The starting design was a nanobody directed against azurin, a small bacterial copper protein. It had no well-defined position on the target, so none of its residues could be assigned a reliable contact. All structures and changes in binding described here came from computation, not experiment.

Target sequence: MLLASCGGGGGESKKDSSKDEGMKIEQKTQEKAEKDVPETVEITIEGDDQMKFNMKKIEVYEGQTVKLTLKHVGKMTKKAMGHNWVLLAKGVDKAAFGAEAAGMENGIENDHIPADRSEDIIAHTKLLGGGEETTIEFEAPEAGGYDFMCSFPGHYASMNGKFIVKKP

Starting nanobody: QVQLVESGGGLVQAGGSLRLSCAASGIIFRSYSVAWYRQDPGKQRALVARISTVGRLSYDDSVKGRFTISRDNAKNTVHLQMNSLKPEDTAVYYCNARNFRIQEEYWGQGTQVTVSS

Modelled complex:
Amino acid sequence: MLLASCGGGGGESKKDSSKDEGMKIEQKTQEKAEKDVPETVEITIEGDDQMKFNMKKIEVYEGQTVKLTLKHVGKMTKKAMGHNWVLLAKGVDKAAFGAEAAGMENGIENDHIPADRSEDIIAHTKLLGGGEETTIEFEAPEAGGYDFMCSFPGHYASMNGKFIVKKP
Amino acid sequence: QVQLVESGGGLVQAGGSLRLSCAASGIIFRSYSVAWYRQDPGKQRALVARISTVGRLSYDDSVKGRFTISRDNAKNTVHLQMNSLKPEDTAVYYCNARNFRIQEEYWGQGTQVTVSS
């Protein structure tokens, strides 16, 4: 049958025979055991005028330097449709965080980032209006699952996702 | 008041070894990602090796298998064991400590490594 006959590939050319195959398998196995994971990962995420991020899941490796760029690809003003990107610590109640951020006095001026929640935030961008972008750098935290969101009033329910940190 | 003090540089024959050390004071050391960089004349500093706050190790491809970075959080030190040295490893080496959460970064003054053929 097809599978068995392909085992030999006719041992042709192969430029070398021999196959041999066992040796190639061993070499591939050894090469895979030493995988490279880059020190830095670059991520671009977009927010639009429909209150959507263009992705719901970000995957990185523990301890990587993360360069994250947020782009507001809409046209509405910061006051009308502001976007930020906020990465929450494990176990933070996303709805409670969002409600506090929405109710901030001088929210726009302070990027809708509550000053008293600094221990609940791993990283965040400033608040953007349409056509703006910003880049932040941070170290990926311990392996595990984390939530990200936009904390502009009313946005957290539709503008959120998972930030998955894997062990290398 | 923050200080990063390097030591261990010098002149060595090709094939030899050196151990660079960096002692940190004035910071909560465990909260910093620490690294060694090198600088060639006329060029920007380039990363050689990094050990993150969670222990992730990163190496430039040119030094993998020859250099080992380590840290001792109890002594506030970071080290670079440099084995099988080549003339191309000649550079000024800098200790770097960076805390991404509070956006603080510090540099040592550098230590010269010279590898003769």

Residues are numbered sequentially along each chain, not by an antibody convention. CDR1, CDR2 and CDR3 are the binder's three variable loops.

## Variant 1: R50N

Binder R50, in CDR2, became asparagine, a shorter, uncharged residue. The replacement was predicted to be deleterious. Neither design settled on the target, so no contact explained the difference, and the starting design was retained.

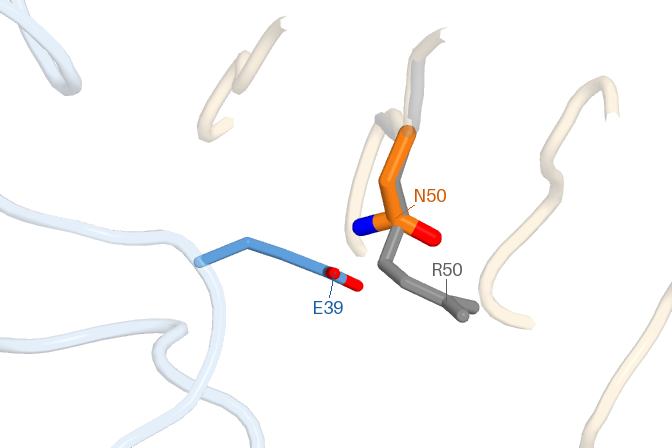
R50N near target E39, with the old binder laid onto the new pose, the old side chain in gray, the new one in orange and the target in blue. Dashes in these pictures mark polar contacts in a single prediction; some don't hold up in repeat predictions, and the text doesn't count them.

## Variant 2: R50Y

The same arginine, with no known partner, was exchanged for an aromatic tyrosine. This was predicted to weaken binding relative to the start. The binder's placement remained uncertain, leaving the cause unclear, and R50 stayed.

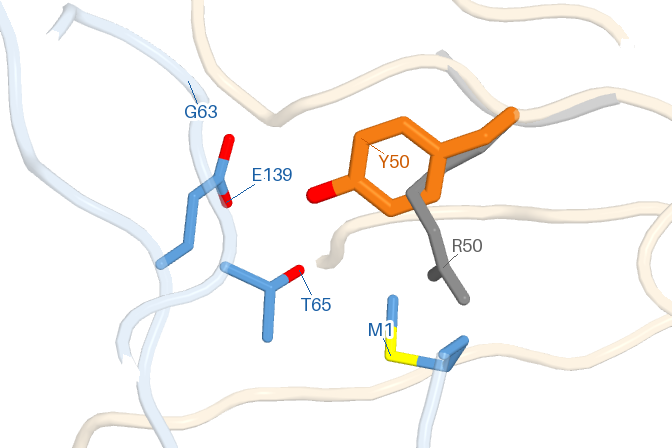
R50Y with target M1, G63, T65 and E139, the old binder laid onto the new pose.

## Variant 3: R50D and R98H

Binder R50 became aspartate while R98, in CDR3, became histidine; neither had established contacts. The pair was predicted to be deleterious and was not kept. No clear binding mode emerged. The loss of positive charge may have mattered, but the two effects could not be separated.

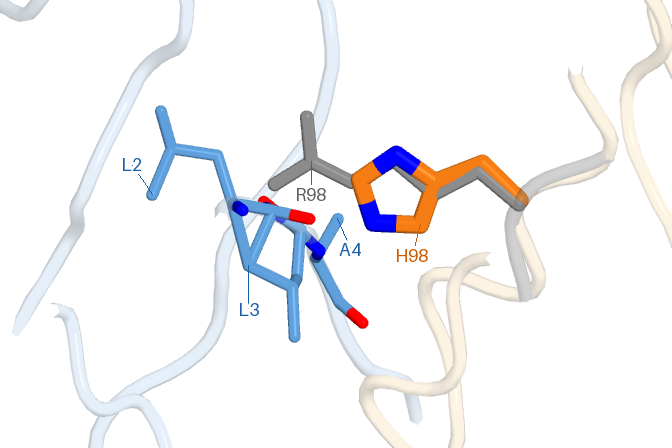
R98H with target L2, L3 and A4, the old binder laid onto the new pose.

## Variant 4: R30S and F100L

In the still unplaced starting binder, CDR1 R30 became serine and CDR3 F100 became leucine. Together they were predicted to strengthen binding, and this became the best design so far.

The nanobody now took a defined position, with L100 against target strand residues E137 and F138, while S30 made no consistent contact. Leucine may have fitted the strand better than a rigid ring, although neither replacement was tested alone.

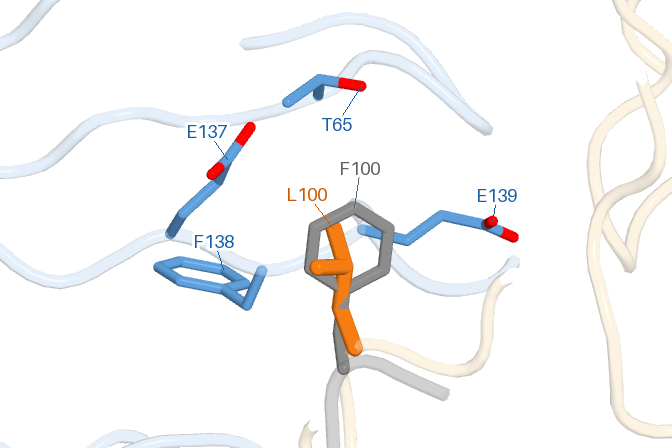
F100L with target T65, E137, F138 and E139.

## Variant 5: R56H

Histidine replaced CDR2 R56, which had hydrogen-bonded to the backbone of target loop residues V37 and P38 and rested against G63. Compared with variant 4, the change was predicted to be deleterious.

The binder shifted, and H56 touched target E62, G63 and P168 without those hydrogen bonds. Histidine probably lacked the reach to donate to the loop's carbonyl groups. Arginine was retained.

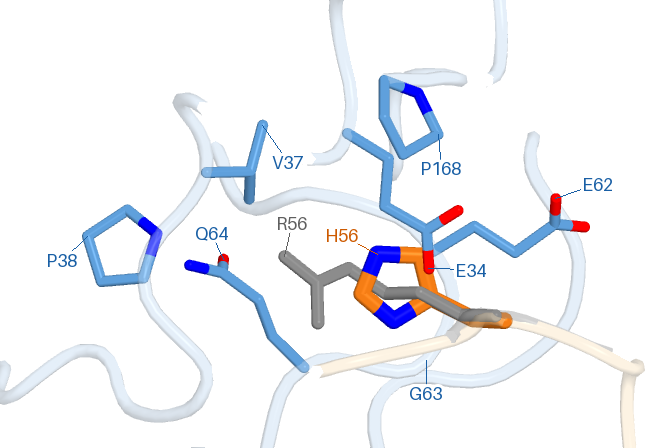
R56H with target V37, P38, E62, G63 and P168.

## Variant 6: T53N

Binder T53, in CDR2, lay against target E139 and hydrogen-bonded to it through both backbone and side chain. Its replacement by asparagine was predicted to weaken binding greatly and was discarded.

The variant had no reliable placement. Asparagine can also donate hydrogen bonds, so the likely requirement was the particular geometry of threonine's hydroxyl on its short, branched side chain.

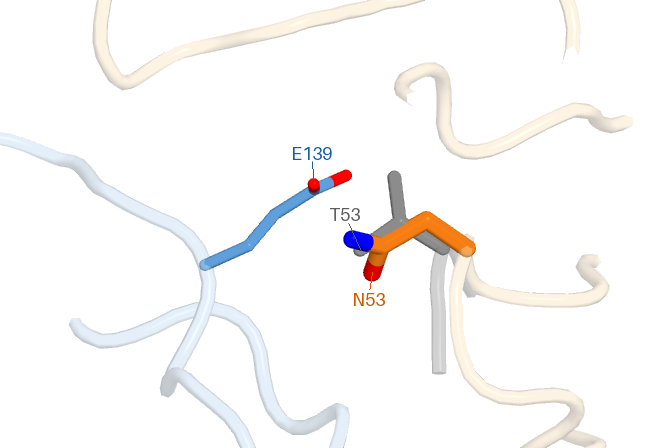
T53N with target E139.

## Variant 7: S52A

CDR2 S52, which sat against target G63, became alanine. Removing the hydroxyl was predicted to be beneficial, and S52A joined R30S and F100L in the best design so far.

A52 still touched G63, but the binder moved. Its R98 gained a salt bridge with target E39, while T53 lost its packing against target E139 and R56 its hydrogen bond to target P38. A methyl group may have suited the close approach to glycine, allowing a better pairing of charges elsewhere.

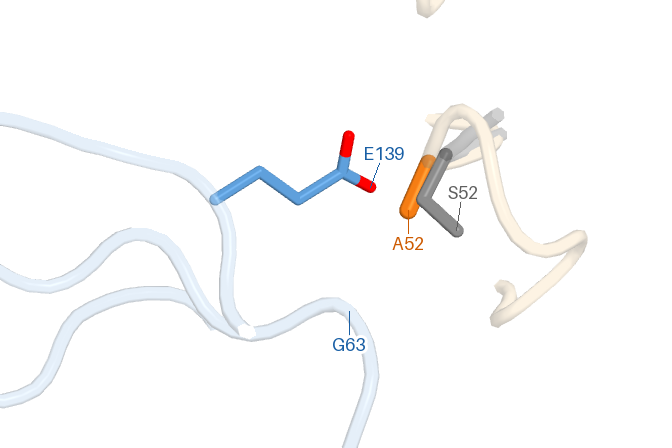
S52A with target G63 and E139, the old binder laid onto the new pose.

## Variant 8: S58W

Tryptophan replaced CDR2 S58, a small residue in contact with target E39. The replacement was predicted to strengthen binding over variant 7 and was carried forward.

The binder adjusted its position, with W58 also lying against E39. Although glutamate ends in a charge, its methylene groups offer nonpolar surface, which the broad indole ring probably covered better than serine had.

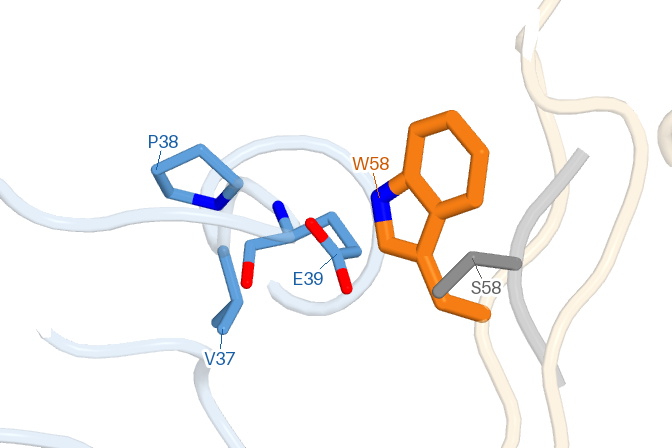
S58W with target V37, P38 and E39.

## Variant 9: R56D

Binder R56 now hydrogen-bonded to the backbone of target V37 and touched G63 and P168. Reversing its charge with aspartate was predicted to be strongly deleterious, so variant 8 remained the best design so far.

No dependable binding position survived. Aspartate cannot donate a hydrogen bond to a backbone carbonyl, and nearby target E39 and E62 probably repelled it.

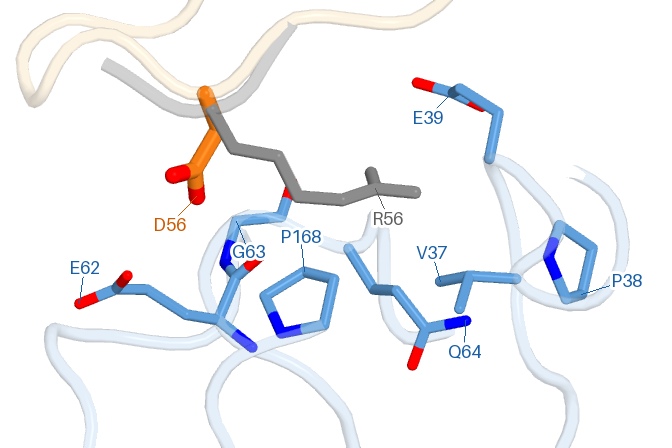
R56D laid onto the earlier design's pose, with target V37, E39, E62, G63 and P168.

## Variant 10: R50S and A52P

Serine replaced binder R50, which formed a salt bridge with target E39, and proline replaced A52, next to target G63. The combination was predicted to weaken binding severely and was dropped.

The nanobody could no longer be placed with confidence. Serine could not supply the salt bridge, and proline may have distorted CDR2; either could have been responsible.

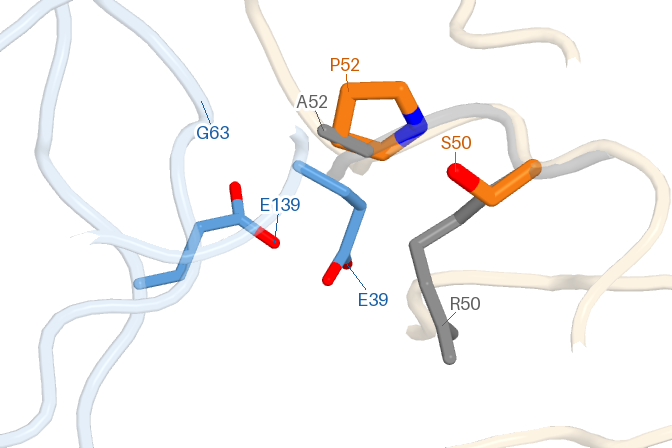
A52P and R50S laid onto the earlier design's pose, with target E39, G63 and E139.

## Variant 11: L100A

Binder L100, which lay across target E137 and F138, was shortened to alanine. A large loss of binding was predicted, and leucine stayed.

A100 reached only F138, and the binder shifted so that its R98 gained a salt bridge with target E137. That ion pair apparently could not compensate for losing leucine's nonpolar bulk against the strand.

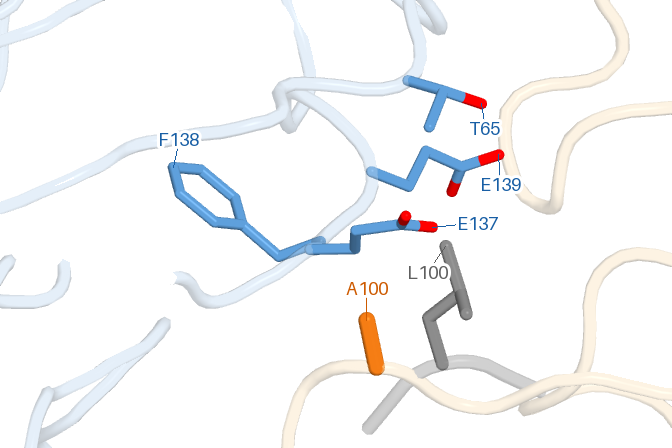
L100A with target T65, E137, F138 and E139.

## Variant 12: A52R

Arginine was introduced at binder A52, whose methyl group met target G63. This was predicted to be highly deleterious and was not adopted.

The complex lost its defined arrangement. Positive charge might seem to suit so acidic a site, but there was probably no room for a long side chain where CDR2 approached the target backbone.

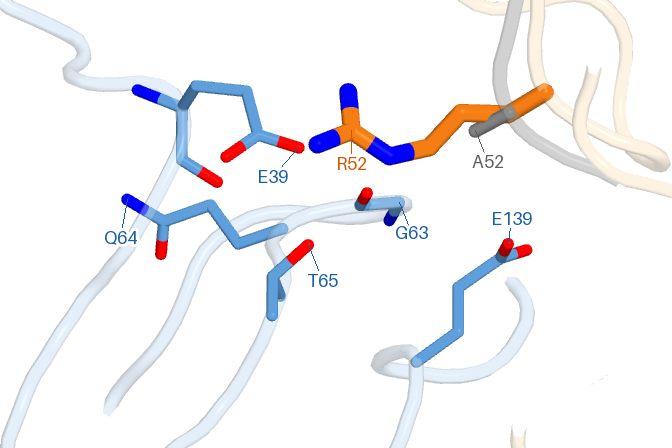
A52R laid onto the earlier design's pose, with target E39, G63, Q64, T65 and E139.

## Variant 13: V54Y and W58R

CDR2 V54, in contact with target E62 and P141, became tyrosine, and W58, against target E39, became arginine. Binding was predicted to weaken sharply, leaving variant 8 in place.

No convincing placement was found. Tyrosine may have crowded the target loops, or arginine may have substituted poorly for the indole surface, but the paired change could not distinguish these explanations.

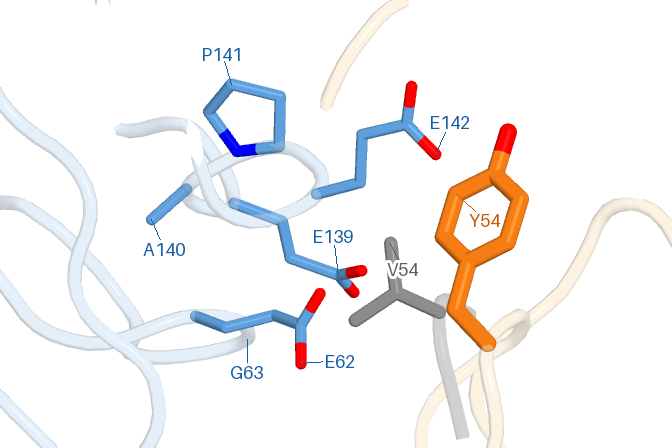
V54Y laid onto the earlier design's pose, with target E62, G63, E139, P141 and E142.

## Variant 14: R56S and R98K

Binder R56, which contacted target V37, G63 and P168, became serine. Lysine replaced R98, which paired with target E39 and hydrogen-bonded to T65. The variant was predicted to be strongly deleterious and was set aside.

Its position on azurin was unresolved. Serine lacked arginine's reach, while lysine kept the charge without the branched array of hydrogen-bond donors. Either loss might have contributed.

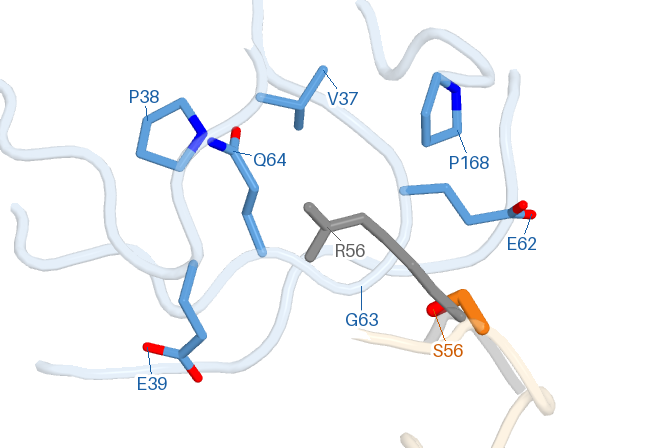
R56S laid onto the earlier design's pose, with target V37, P38, G63 and P168.

## Variant 15: A52Q and W58G

Glutamine replaced binder A52 beside target G63, and glycine replaced W58 beside target E39. The two together were predicted to weaken binding greatly, and neither was kept.

The binder had no settled orientation. Crowding at position 52 and lost packing at 58 were both plausible from earlier variants, though their shares were unknown.

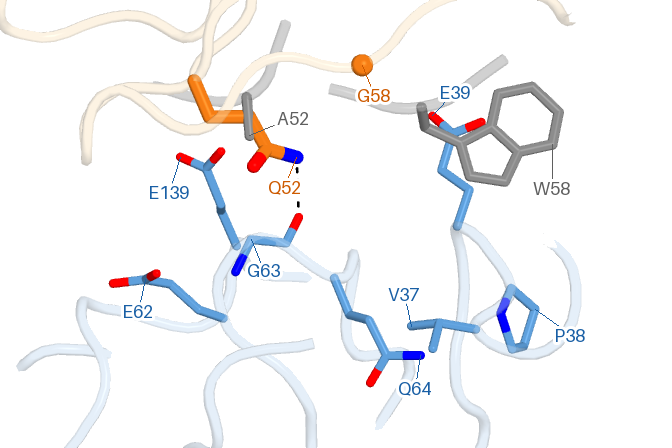
A52Q and W58G with target V37, P38, E39, G63 and E139.

## Variant 16: R50Y

Tyrosine was tried again at binder R50, this time in a design where the arginine formed a salt bridge with target E39. Relative to variant 8, it was predicted to be severely deleterious, and R50 was retained.

Y50 touched E39 but could not pair with its charge. The binder also moved, and its R98 lost the hydrogen bond to target T65. Thus aromatic packing on E39 appeared useful from position 58 but insufficient from position 50.

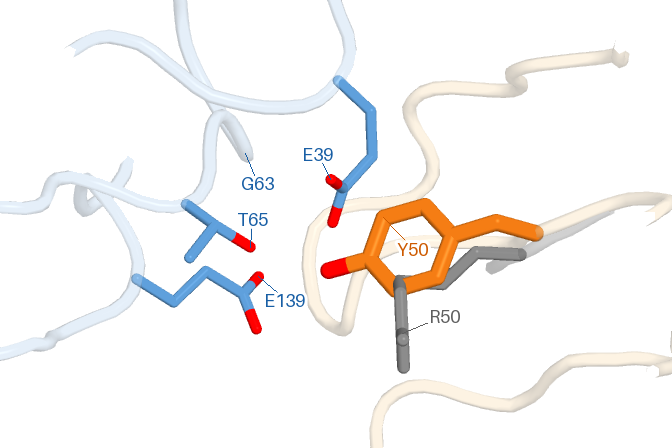
R50Y with target E39, G63, T65 and E139.

## Variant 17: V54A

Binder V54, resting against target E62 and P141, was trimmed to alanine. The replacement was predicted to weaken binding by a wide margin and was rejected.

In the shifted complex, A54 still touched E62 and made a backbone hydrogen bond to target E139, but no longer reached P141. Valine's nonpolar contact with the proline ring was probably worth more than the new bond.

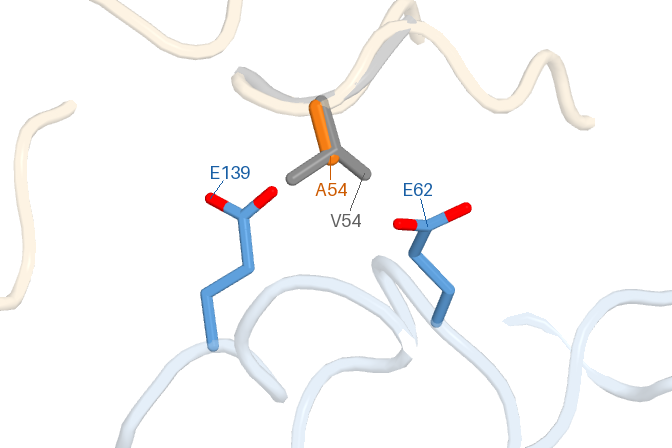
V54A with target E62 and E139, the old binder laid onto the new pose.

## Variant 18: R56S

Serine replaced binder R56, the partner of target V37, G63 and P168, this time with R98 unchanged. The single replacement was predicted to be strongly deleterious.

Again no reliable placement remained, probably because serine could not span the gap to the V37 backbone. R56S alone could therefore account for variant 14, leaving the effect of R98K unknown.

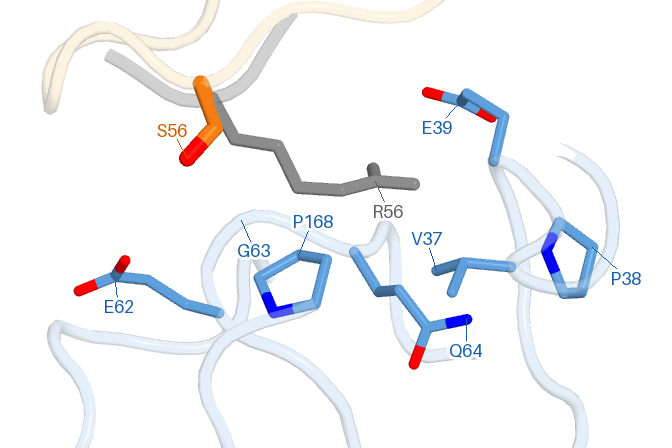
R56S laid onto the earlier design's pose, with target V37, E39, E62, G63 and P168.

## The final design

The best design overall was variant 8, carrying R30S, S52A, S58W and F100L. It was predicted to bind far more strongly than the start, with a confidently modelled interface.

Final nanobody: QVQLVESGGGLVQAGGSLRLSCAASGIIFSSYSVAWYRQDPGKQRALVARIATVGRLWYDDSVKGRFTISRDNAKNTVHLQMNSLKPEDTAVYYCNARNLRIQEEYWGQGTQVTVSS

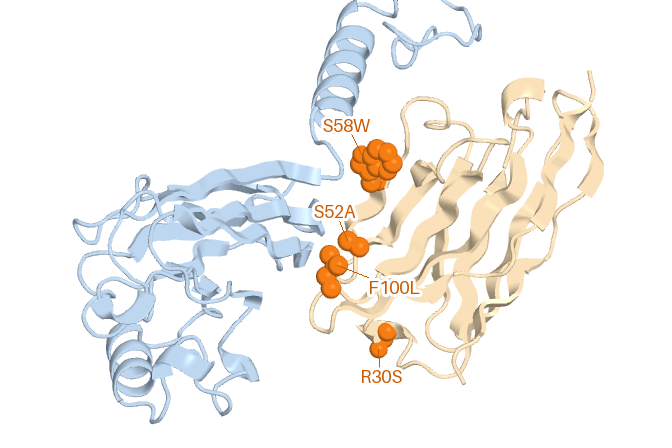
The whole final complex, with azurin in pale blue, the nanobody in pale orange and the side chains that differ from the start as orange spheres.

## What this target wants from a binder

The predictions favored a binder that met this glutamate-rich surface with well-placed arginines and close packing, mainly from CDR2 and CDR3. Target E39 was central, forming salt bridges with binder R50 and R98 and lying against W58 and framework L47. Position 56 favored arginine, which reached the backbone of target V37, and position 53 favored threonine, which hydrogen-bonded to target E139. Binder R101 bonded to the target backbone at S118 and I121, Q103 did so at E137, and framework K64 touched target K35, but these positions were not varied.

Preferred size depended on location: a small alanine at binder position 52 against target G63, valine at 54 against E62 and P141, a broad tryptophan at 58, and leucine at 100 against E137 and F138. The predictions argued against removing the arginines at 50 and 56, altering the geometry at 53, putting a long side chain at 52, or trimming 54 or 100 to alanine, even when a new polar contact formed in exchange.